# Side-chain replacements in an antibody Fv modelled against PurS

A glutamate projects from a helix of the target, and in the starting model a serine, a threonine and an arginine of the antibody converge on it. The target is PurS, a bacterial subunit of phosphoribosylformylglycinamidine synthase, and the binder is an antibody Fv. All structures and binding outcomes described here are computed, and none is measured.

Target sequence: MARVAVDVMLKPEILDPQGQAILGAIKRLGHTGVRSVRQGKHFELDVDGTLDDATLAMIEELAATLLSNPVIEDFVVRRSE

Starting design: VH: QVQLVQSGAEVKKPGSSVKVSCKASGGSSSSPTFSWVRQAPGQGLEWMGWILSGIGLTNYAQKFQGRVIITADESSNTAYMELNSLKSEDTAVYYCAKRKYKPKKGEFRNPTFQLDIWGQGTMVTVSS VL: DIVLTQTPLSLPVSLGDQASISCRSSQSLVGGKGNNLLHWYLQKPGQSPKLLIYKVSNRASGVPDRFSGSGSGTDFTLKISRVEAEDLGVYFCSQLSSSKQITFGAGTKLELK

Predicted complex (target, then binder):
Amino acid sequence: MARVAVDVMLKPEILDPQGQAILGAIKRLGHTGVRSVRQGKHFELDVDGTLDDATLAMIEELAATLLSNPVIEDFVVRRSE
Amino acid sequence: QVQLVQSGAEVKKPGSSVKVSCKASGGSSSSPTFSWVRQAPGQGLEWMGWILSGIGLTNYAQKFQGRVIITADESSNTAYMELNSLKSEDTAVYYCAKRKYKPKKGEFRNPTFQLDIWGQGTMVTVSS
Amino acid sequence: DIVLTQTPLSLPVSLGDQASISCRSSQSLVGGKGNNLLHWYLQKPGQSPKLLIYKVSNRASGVPDRFSGSGSGTDFTLKISRVEAEDLGVYFCSQLSSSKQITFGAGTKLELK
């Protein structure tokens, strides 16, 4: 059994309104050393068996289509060893 | 090298349905997603939808929502496109297509969803 | 829905000419310069379409360097520096929208004068 993590972030060029709102709140609290905030999504998938090439391709396509929007987001697939 | 081989030409009456098959063979470096695109005679290309084979996740073009059913059989590496309630304007060549895909471990992915690999096309004629 | 408008619809050329084909999007495509999901395909007579350029400016495998793509936002261009006989056919641009819909331009026919 393998565990796979998928992290999804907005592309750097895409405005992150939630991150900007959080940055503003941090500055109002008096913390001026934070230059930017961006938030993302984290998914953990428990996968039966081993991660062969076919399973990895399916997981990566799932990340690209269901877990993210490829027009505005990037993702990383990592396995937990 | 991945090849896409489609089922043969069909002649259909208005109001009927057609189911076109697309078998992928000969390779290991393509996405499990099958896309369907049609082209009416003398016209441009029109995207119909795609399916992620192993889990059956579909995404349909809004124009075809409710008339198209895209399915796949992972064991035979075959996708199917069924178009219902056929009209004469559905006369077209129907293509299946896939993108090439090589996983990269530990790097951010930026999939571009271009269609690298195309089937030979299936002519579907709708006439009385 | 995002509409892609190609100009010209027909482009007569002599071999060796430069050729330029425009694709204009009805809405600004998402992403920064070079990251728009805009692709170009060539369909030769009697053949299936083939990928030519992906993501604005990246040549597909086996595509000669006489083909180049450029643009951002709403305006995209495909250029052929020296047209050869094998370049004749219909060129289509395509895009993937943030609503995960794919659309194609109507095509530009590159043909001999």
């Amino acid at each position: 059994m393998a565990r796979v993590a998928v992290d999804v972030m907005l592309k750097p060029e895409i405005l992150d309104p939630q991150g900007q709102a959080i940055l503003g709140a941090i500055k109002r609290l008096g913390h001026t050393g934070v230059r930017s905030v961006r938030q993302g999504k984290h998914f953990e998938l428990d996968v039966d068996g081993t991660l062969d090439d076919a399973t990895l391709a399916m997981i990566e396509e799932l990340a690209a289509t269901l877990l993210s929007n490829p027009v505005i987001e990037d993702f990383v697939v990592r396995r937990s060893e | 090298q991945v090849q896409l081989v489609q089922s043969g030409a069909e002649v259909k009456k208005p109001g009927s349905s057609v189911k076109v098959s697309c078998k992928a063979s000969g390779g290991s470096s393509s996405s499990p997603t099958f896309s369907w695109v049609r082209q009416a005679p003398g016209q441009g290309l029109e995207w119909m939808g795609w399916i992620l084979s192993g889990i059956g996740l579909t995404n349909y073009a809004q124009k075809f929502q409710g008339r198209v059913i895209i399915t796949a059989d992972e064991s035979s590496n075959t996708a199917y496109m069924e178009l219902n309630s056929l009209k004469s304007e559905d006369t077209a060549v129907y293509y299946c297509a896939k993108r090439k895909y090589k996983p990269k471990k530990g790097e951010f992915r930026n999939p571009t969803f271009q269609l690298d690999i195309w089937g030979q096309g299936t002519m579907v004629t709708v006439s009385s | 829905d995002i509409v892609l408008t190609q100009t010209p619809l027909s482009l007569p050329v002599s071999l060796g000419d430069q050729a330029s084909i425009s694709c204009r999007s009805s809405q600004s495509l998402v992403g920064g310069k070079g990251n728009n999901l805009l692709h170009w395909y060539l369909q030769k007579p009697g053949q299936s379409p083939k990928l030519l350029i992906y993501k604005v400016s990246n040549r597909a495998s086996g595509v000669p360097d006489r083909f180049s793509g450029s643009g951002s936002g709403t305006d995209f261009t495909l250029k052929i520096s020296r047209v050869e006989a094998e370049d004749l056919g219909v060129y289509f641009c395509s895009q993937l929208s943030s609503s995960k819909q794919i659309t194609f331009g109507a095509g530009t026919k590159l043909e001999l004068k």

Heavy- and light-chain residues carry the prefixes H: and L:, and target residues have no prefix. Numbering is sequential along each chain and follows no antibody scheme.

The glutamate is E61, in the helix spanning D53 to L66. The heavy chain covers this helix and extends CDR-H3 to the strand beginning at D74, while the light chain meets the intervening loop around V71. Each trial is made on, and compared with, the best design so far, called the parent.

## Trial 1: H:I55R

Against the parent, H:I55R is predicted to underperform. The CDR-H2 isoleucine rests against M58 and L62, a nonpolar patch on the helix, whereas the arginine variant cannot be placed reliably on the target. A charged group is probably a poor partner for these hydrophobic side chains. The isoleucine stays.

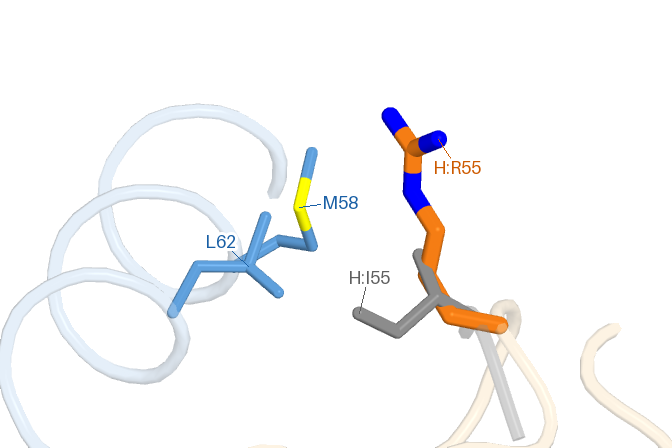
H:I55R beside target M58 and L62, with the old side chain in gray, the new one in orange and target residues in blue. Each close-up shows one of several predicted models, with close polar atoms joined by dashes; the text goes by what most predictions agree on, which may be fewer bonds.

## Trial 2: H:R99Y

The H:R99Y variant is expected to bind less tightly than the parent. H:R99, at the base of CDR-H3, forms a salt bridge with E61. Tyrosine can donate a hydrogen bond but offers no positive charge, and the variant yields no dependable model of the complex. Loss of the charge pair is the likely cause, and the arginine is retained.

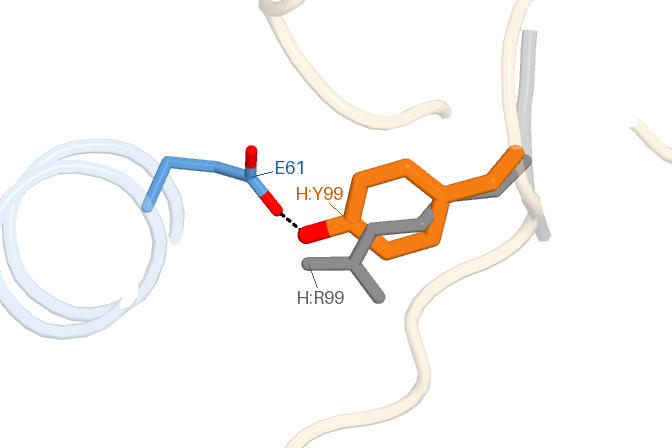
H:R99Y with target E61.

## Trial 3: H:F108Y

Predicted binding of H:F108Y is on par with the parent. This CDR-H3 ring lies against M9, D74, F75 and V76 as either phenylalanine or tyrosine, and in the variant H:L57 also touches L66. The added hydroxyl appears to be accommodated without finding a useful partner. The parent is unchanged.

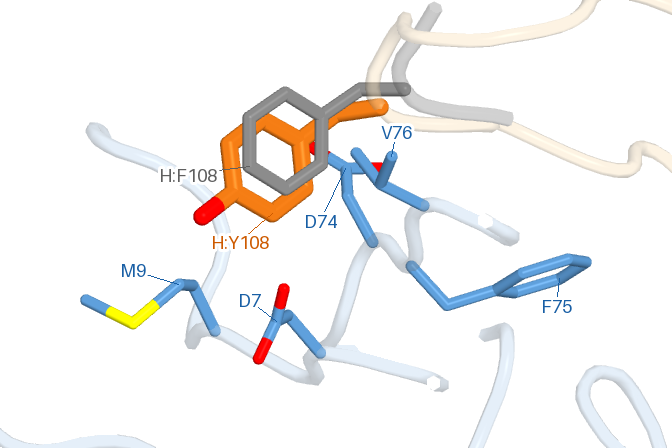
H:F108Y among target D7, M9, D74, F75 and V76.

## Trial 4: L:S98L

In the predicted ranking, L:S98L outperforms the parent. The CDR-L3 serine touches V71 and hydrogen-bonds to N69 through its backbone. Leucine preserves both interactions and extends to I72, while nearby L:L96 gains contact with P70.

Because the hydrogen bond belongs to the main chain, the side chain is free to change, and a larger aliphatic group plausibly covers this hydrophobic loop more fully. The variant becomes the parent.

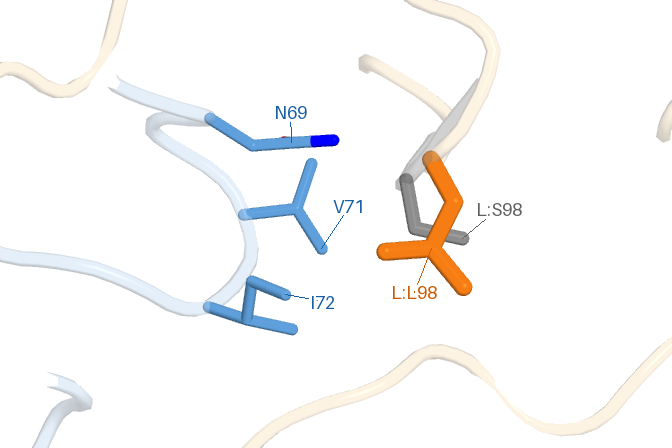
L:S98L next to target N69, V71 and I72.

## Trial 5: H:S31R, H:I55Y and H:G106M

The variant combining H:S31R, H:I55Y and H:G106M should, by prediction, bind less tightly than the parent. Before replacement, H:S31 in CDR-H1 hydrogen-bonds to E61, H:I55 contacts L62, and H:G106 in CDR-H3 only grazes V76 and V77.

All three side chains grow, and no trustworthy bound arrangement emerges. Crowding at the helix is conceivable, but the loss cannot be assigned to any one replacement. None is carried forward.

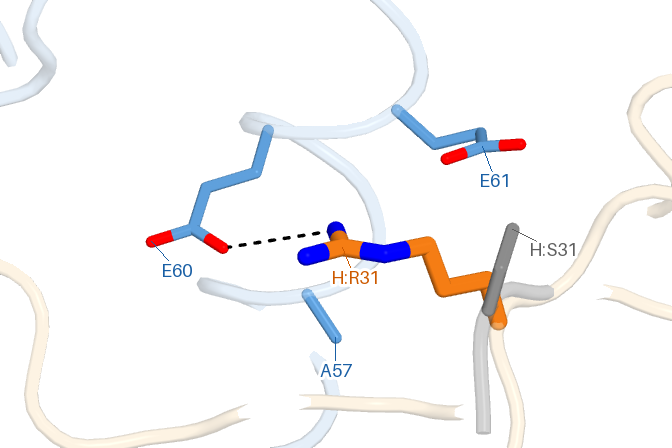
H:S31R near target A57, E60 and E61.

## Trial 6: H:L52F

H:L52F is expected to show binding comparable to the parent. In CDR-H2, leucine and phenylalanine both cover M58, E61 and L62. With the ring present, H:T33 no longer nestles against E61, H:Y101 loses its hydrogen bond to E60, and L:L96 leaves P70.

The helix seems to accept either hydrophobic residue, although the extra bulk reaches no new partner. Leucine remains.

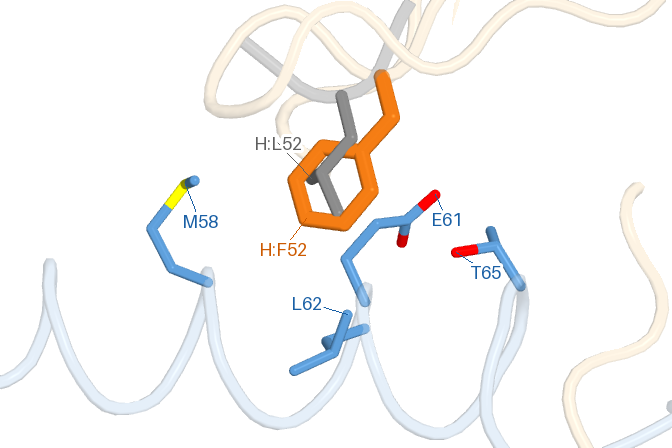
H:L52F against target M58, E61, L62 and T65.

## Trial 7: H:F108Y with L:L98 present

Repeated on the current parent, H:F108Y is predicted to match it. Tyrosine keeps the phenylalanine's contacts with M9, D74, F75 and V76 and now also reaches D7. The added contact brings no evident benefit, which again suggests that the hydroxyl matters little. The replacement is not adopted.

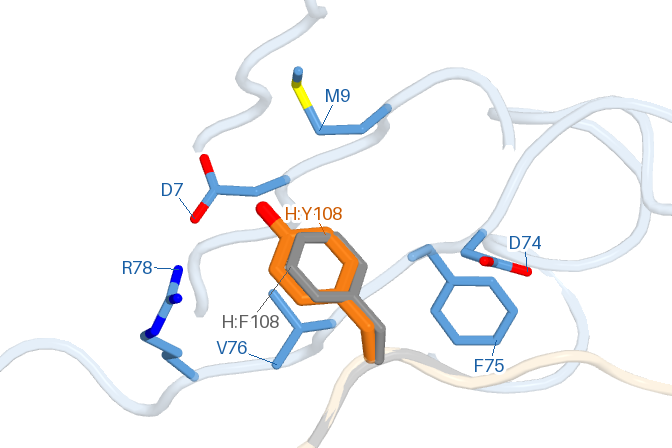
H:F108Y with target D7, M9, D74, F75, V76 and R78.

## Trial 8: H:T33V

The H:T33V variant is modelled to bind about as well as the parent. The CDR-H1 threonine both touches E61 and hydrogen-bonds to it. Valine, similar in shape but lacking the hydroxyl, keeps only the touch. H:S31 settles against E61, and L:L96 loses contact with P70.

This hydrogen bond appears dispensable, perhaps because E61 has other polar partners, including H:R99. The parent keeps threonine.

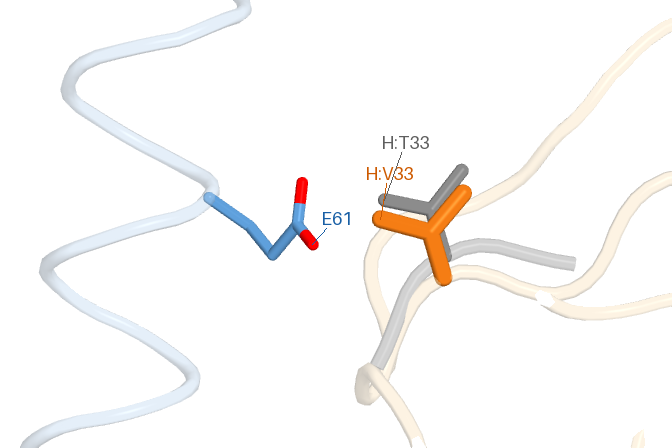
H:T33V beside target E61.

## Trial 9: H:R109F

Set against the parent, H:R109F comes out ahead in predicted binding. The CDR-H3 arginine forms a salt bridge with E60, leans on F75 and shares a main-chain hydrogen bond with it. Phenylalanine gives up the salt bridge but keeps both interactions with F75. Its neighbour H:N110 exchanges a hydrogen bond to K11 for one to S68 and comes against A64 and P70.

An aromatic partner for F75, together with the reseated neighbour, may be worth more than the lost charge pair. The variant is the new parent.

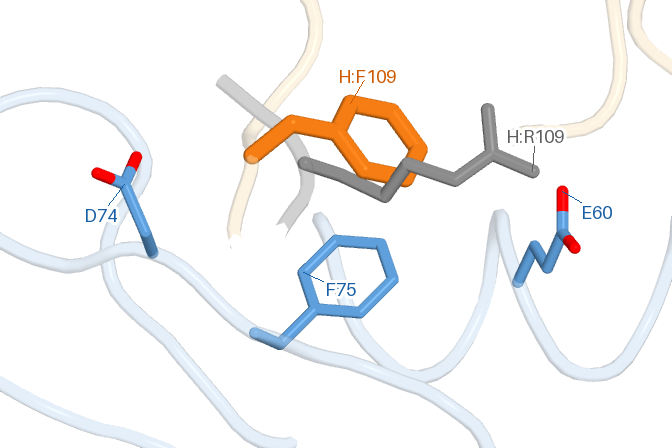
H:R109F near target E60, D74 and F75.

## Trial 10: H:F109L

The H:F109L variant is expected to bind far less tightly than the parent. Leucine retains the side-chain contact and main-chain hydrogen bond with F75, and adds a contact with E60. However, H:F108 withdraws from D7, and H:N110 loses both its contact with A64 and its hydrogen bond to S68.

These changes hardly explain so large a drop. Hydrophobicity alone seems insufficient here, and the flat ring may support the loop in a way that branched leucine cannot. Phenylalanine is kept.

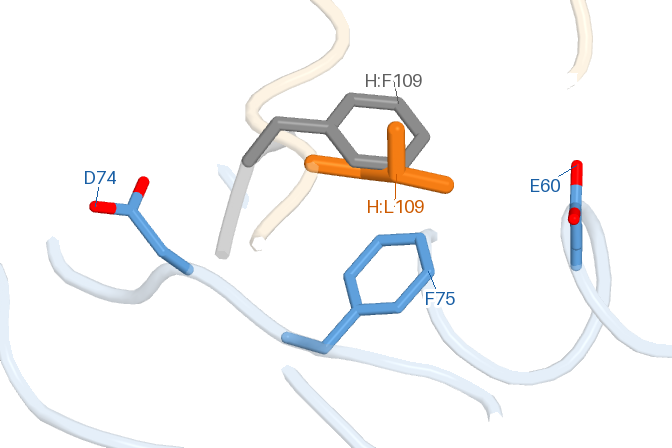
H:F109L with target E60, D74 and F75.

## Trial 11: H:Y101R, H:G106F and H:E107G

Together, H:Y101R, H:G106F and H:E107G are predicted to give stronger binding than the parent. All lie in CDR-H3. H:Y101 touches A57 and E60 and hydrogen-bonds to the latter, whereas arginine stays against A57 and forms salt bridges with D53 and E60. H:G106 scarcely meets V76, whereas phenylalanine spreads across L51, L56, V77, R78 and R79. H:E107 only brushes F75 and V76, whereas glycine makes a main-chain hydrogen bond with V77.

Nearby, H:F109 gains contact with E60 and V77, while H:F108 loses D7, M9 and F75. Each replacement has a plausible merit: a cation between acidic residues, a ring over nonpolar surface, and a flexible backbone that can pair with the strand. None is tested alone, so the credit belongs to the set, which enters the parent intact.

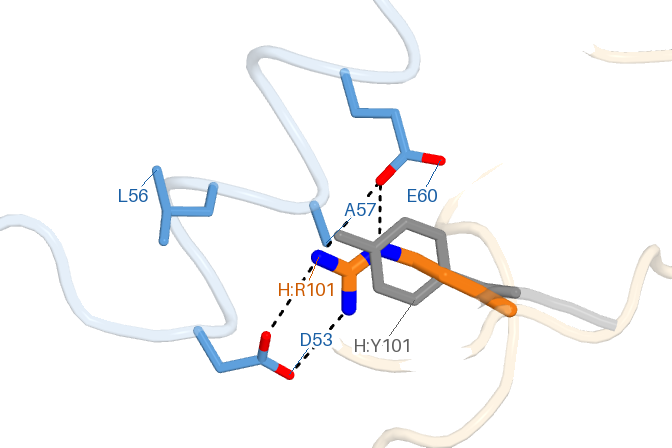
H:Y101R among target D53, L56, A57 and E60.

## Trial 12: L:S97A

L:S97A stands level with the parent in predicted binding. In CDR-L3, serine and alanine alike make only marginal contact with V71. Removing a hydroxyl that has no partner on the target apparently changes little, and the serine stays.

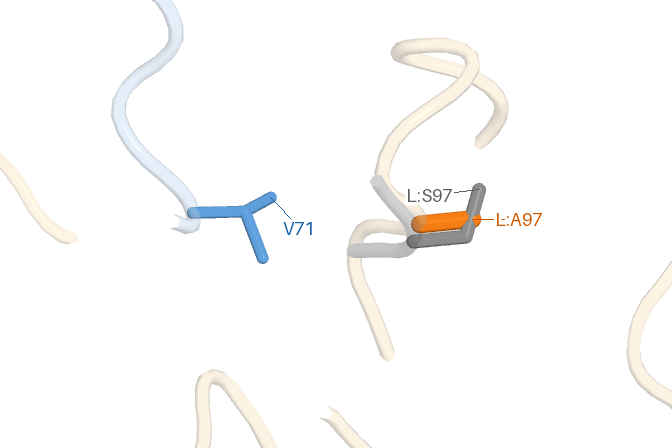
L:S97A near target V71.

## Trial 13: H:S31Y

The H:S31Y variant should bind more tightly than the parent, according to the prediction. Serine hydrogen-bonds to E61. Tyrosine instead lays its ring along E60 and E61 and hydrogen-bonds to E60, and H:S28 comes into contact with D53.

The ring probably helps by covering the glutamates' aliphatic stems while still offering a donor to a carboxylate. The earlier arginine at this position came with other replacements, so it allows no direct comparison. H:S31Y is carried forward.

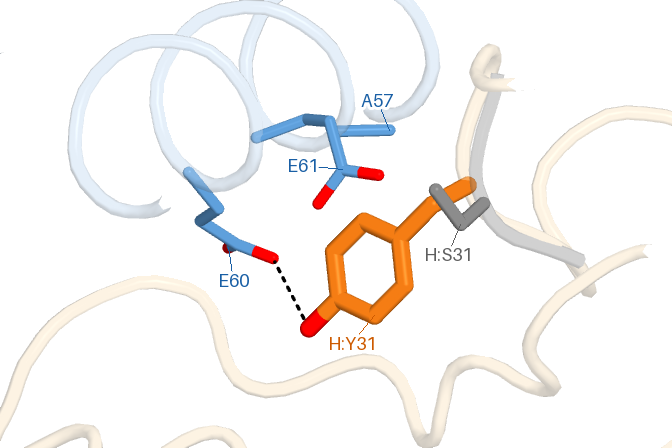
H:S31Y alongside target A57, E60 and E61.

## Trial 14: H:P32Y

H:P32Y is expected to show weaker binding than the parent. The CDR-H1 proline fits against A57, M58 and E61, while tyrosine makes only glancing contact with E61. Neighbouring H:Y31 abandons E60, hydrogen bond included, for M58 and L62. H:S28 leaves D53, and the H:T33 backbone gains a hydrogen bond to E61.

The compact, rigid proline probably both fits the helix and holds the loop so that its neighbours face the acidic residues. It is retained.

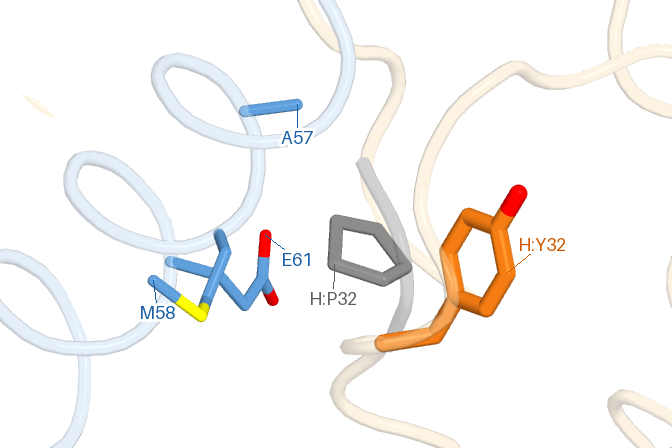
H:P32Y by target A57, M58 and E61.

## Trial 15: L:G32R

Compared with the parent, L:G32R is predicted to perform about equally. The CDR-L1 glycine, whose backbone hydrogen-bonds to E13 in the starting model, is only just in touch with it in the current parent. Arginine lies against E13 but forms no salt bridge, so placing opposite charges nearby seems not to be enough. Glycine remains.

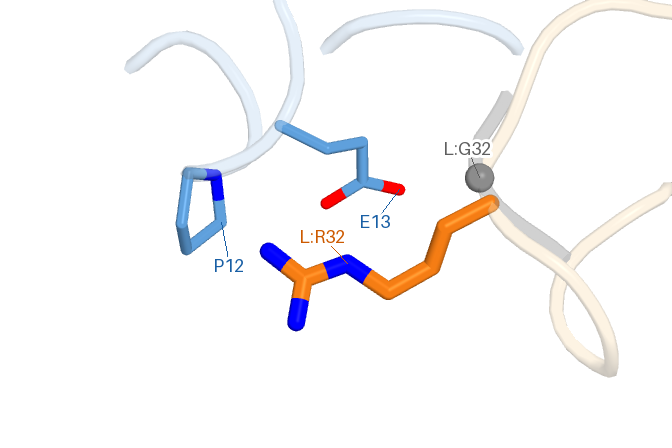
L:G32R near target P12 and E13.

## Trial 16: L:V30I

The L:V30I variant is computed to bind roughly as well as the parent. The CDR-L1 valine contacts V71, and the longer isoleucine also reaches I72. Since L:L98 already covers both residues, further nonpolar contact may add little. The replacement is not adopted.

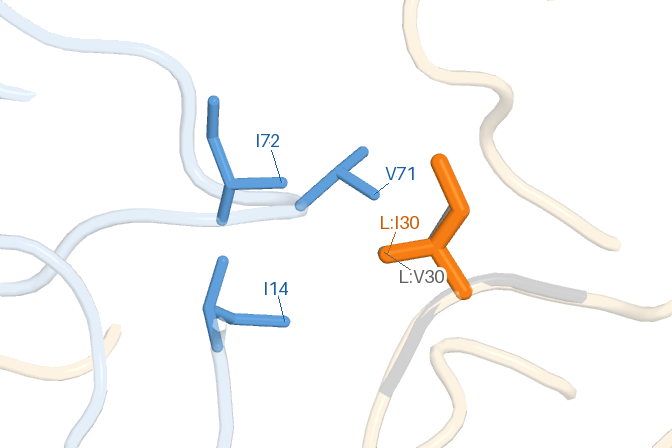
L:V30I with target I14, V71 and I72.

## The final design

The best design is the variant from trial 13, which carries H:S31Y, H:Y101R, H:G106F, H:E107G, H:R109F and L:S98L. Its predicted binding is far better than that of the starting design, and its interface is modelled with confidence.

Final design: VH: QVQLVQSGAEVKKPGSSVKVSCKASGGSSSYPTFSWVRQAPGQGLEWMGWILSGIGLTNYAQKFQGRVIITADESSNTAYMELNSLKSEDTAVYYCAKRKRKPKKFGFFNPTFQLDIWGQGTMVTVSS VL: DIVLTQTPLSLPVSLGDQASISCRSSQSLVGGKGNNLLHWYLQKPGQSPKLLIYKVSNRASGVPDRFSGSGSGTDFTLKISRVEAEDLGVYFCSQLSLSKQITFGAGTKLELK

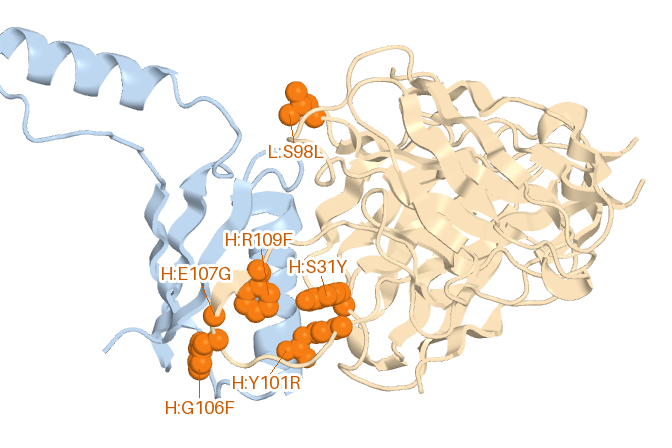
The whole final complex, with the target in pale blue, the binder in pale orange and side chains that differ from the start as orange spheres.

## What the predictions favor against PurS

On the helix, the predictions favor polar partners for the acidic residues: H:R99 for E61, H:Y31 for E60 and, as part of a combined change, H:R101 for D53 and E60. The adjacent A57, M58 and L62 suit the nonpolar H:P32, H:L52 and H:I55.

Along the strand, they favor main-chain pairing with F75 and V77, flanked by aromatic side chains. Phenylalanine is preferred at H:109, and either phenylalanine or tyrosine serves at H:108. H:F106 and H:G107 are supported only jointly with H:R101. The loop at V71 and I72 suits aliphatic light-chain residues, notably L:L98, with hydrogen bonds to N69 and the backbone of T65 and S68 supplied by L:L98 and L:K100.

The changes to avoid are arginine at H:55, tyrosine in place of H:R99 or H:P32, and especially leucine at H:109. Extra contacts at L:30 or L:32 bring no predicted gain.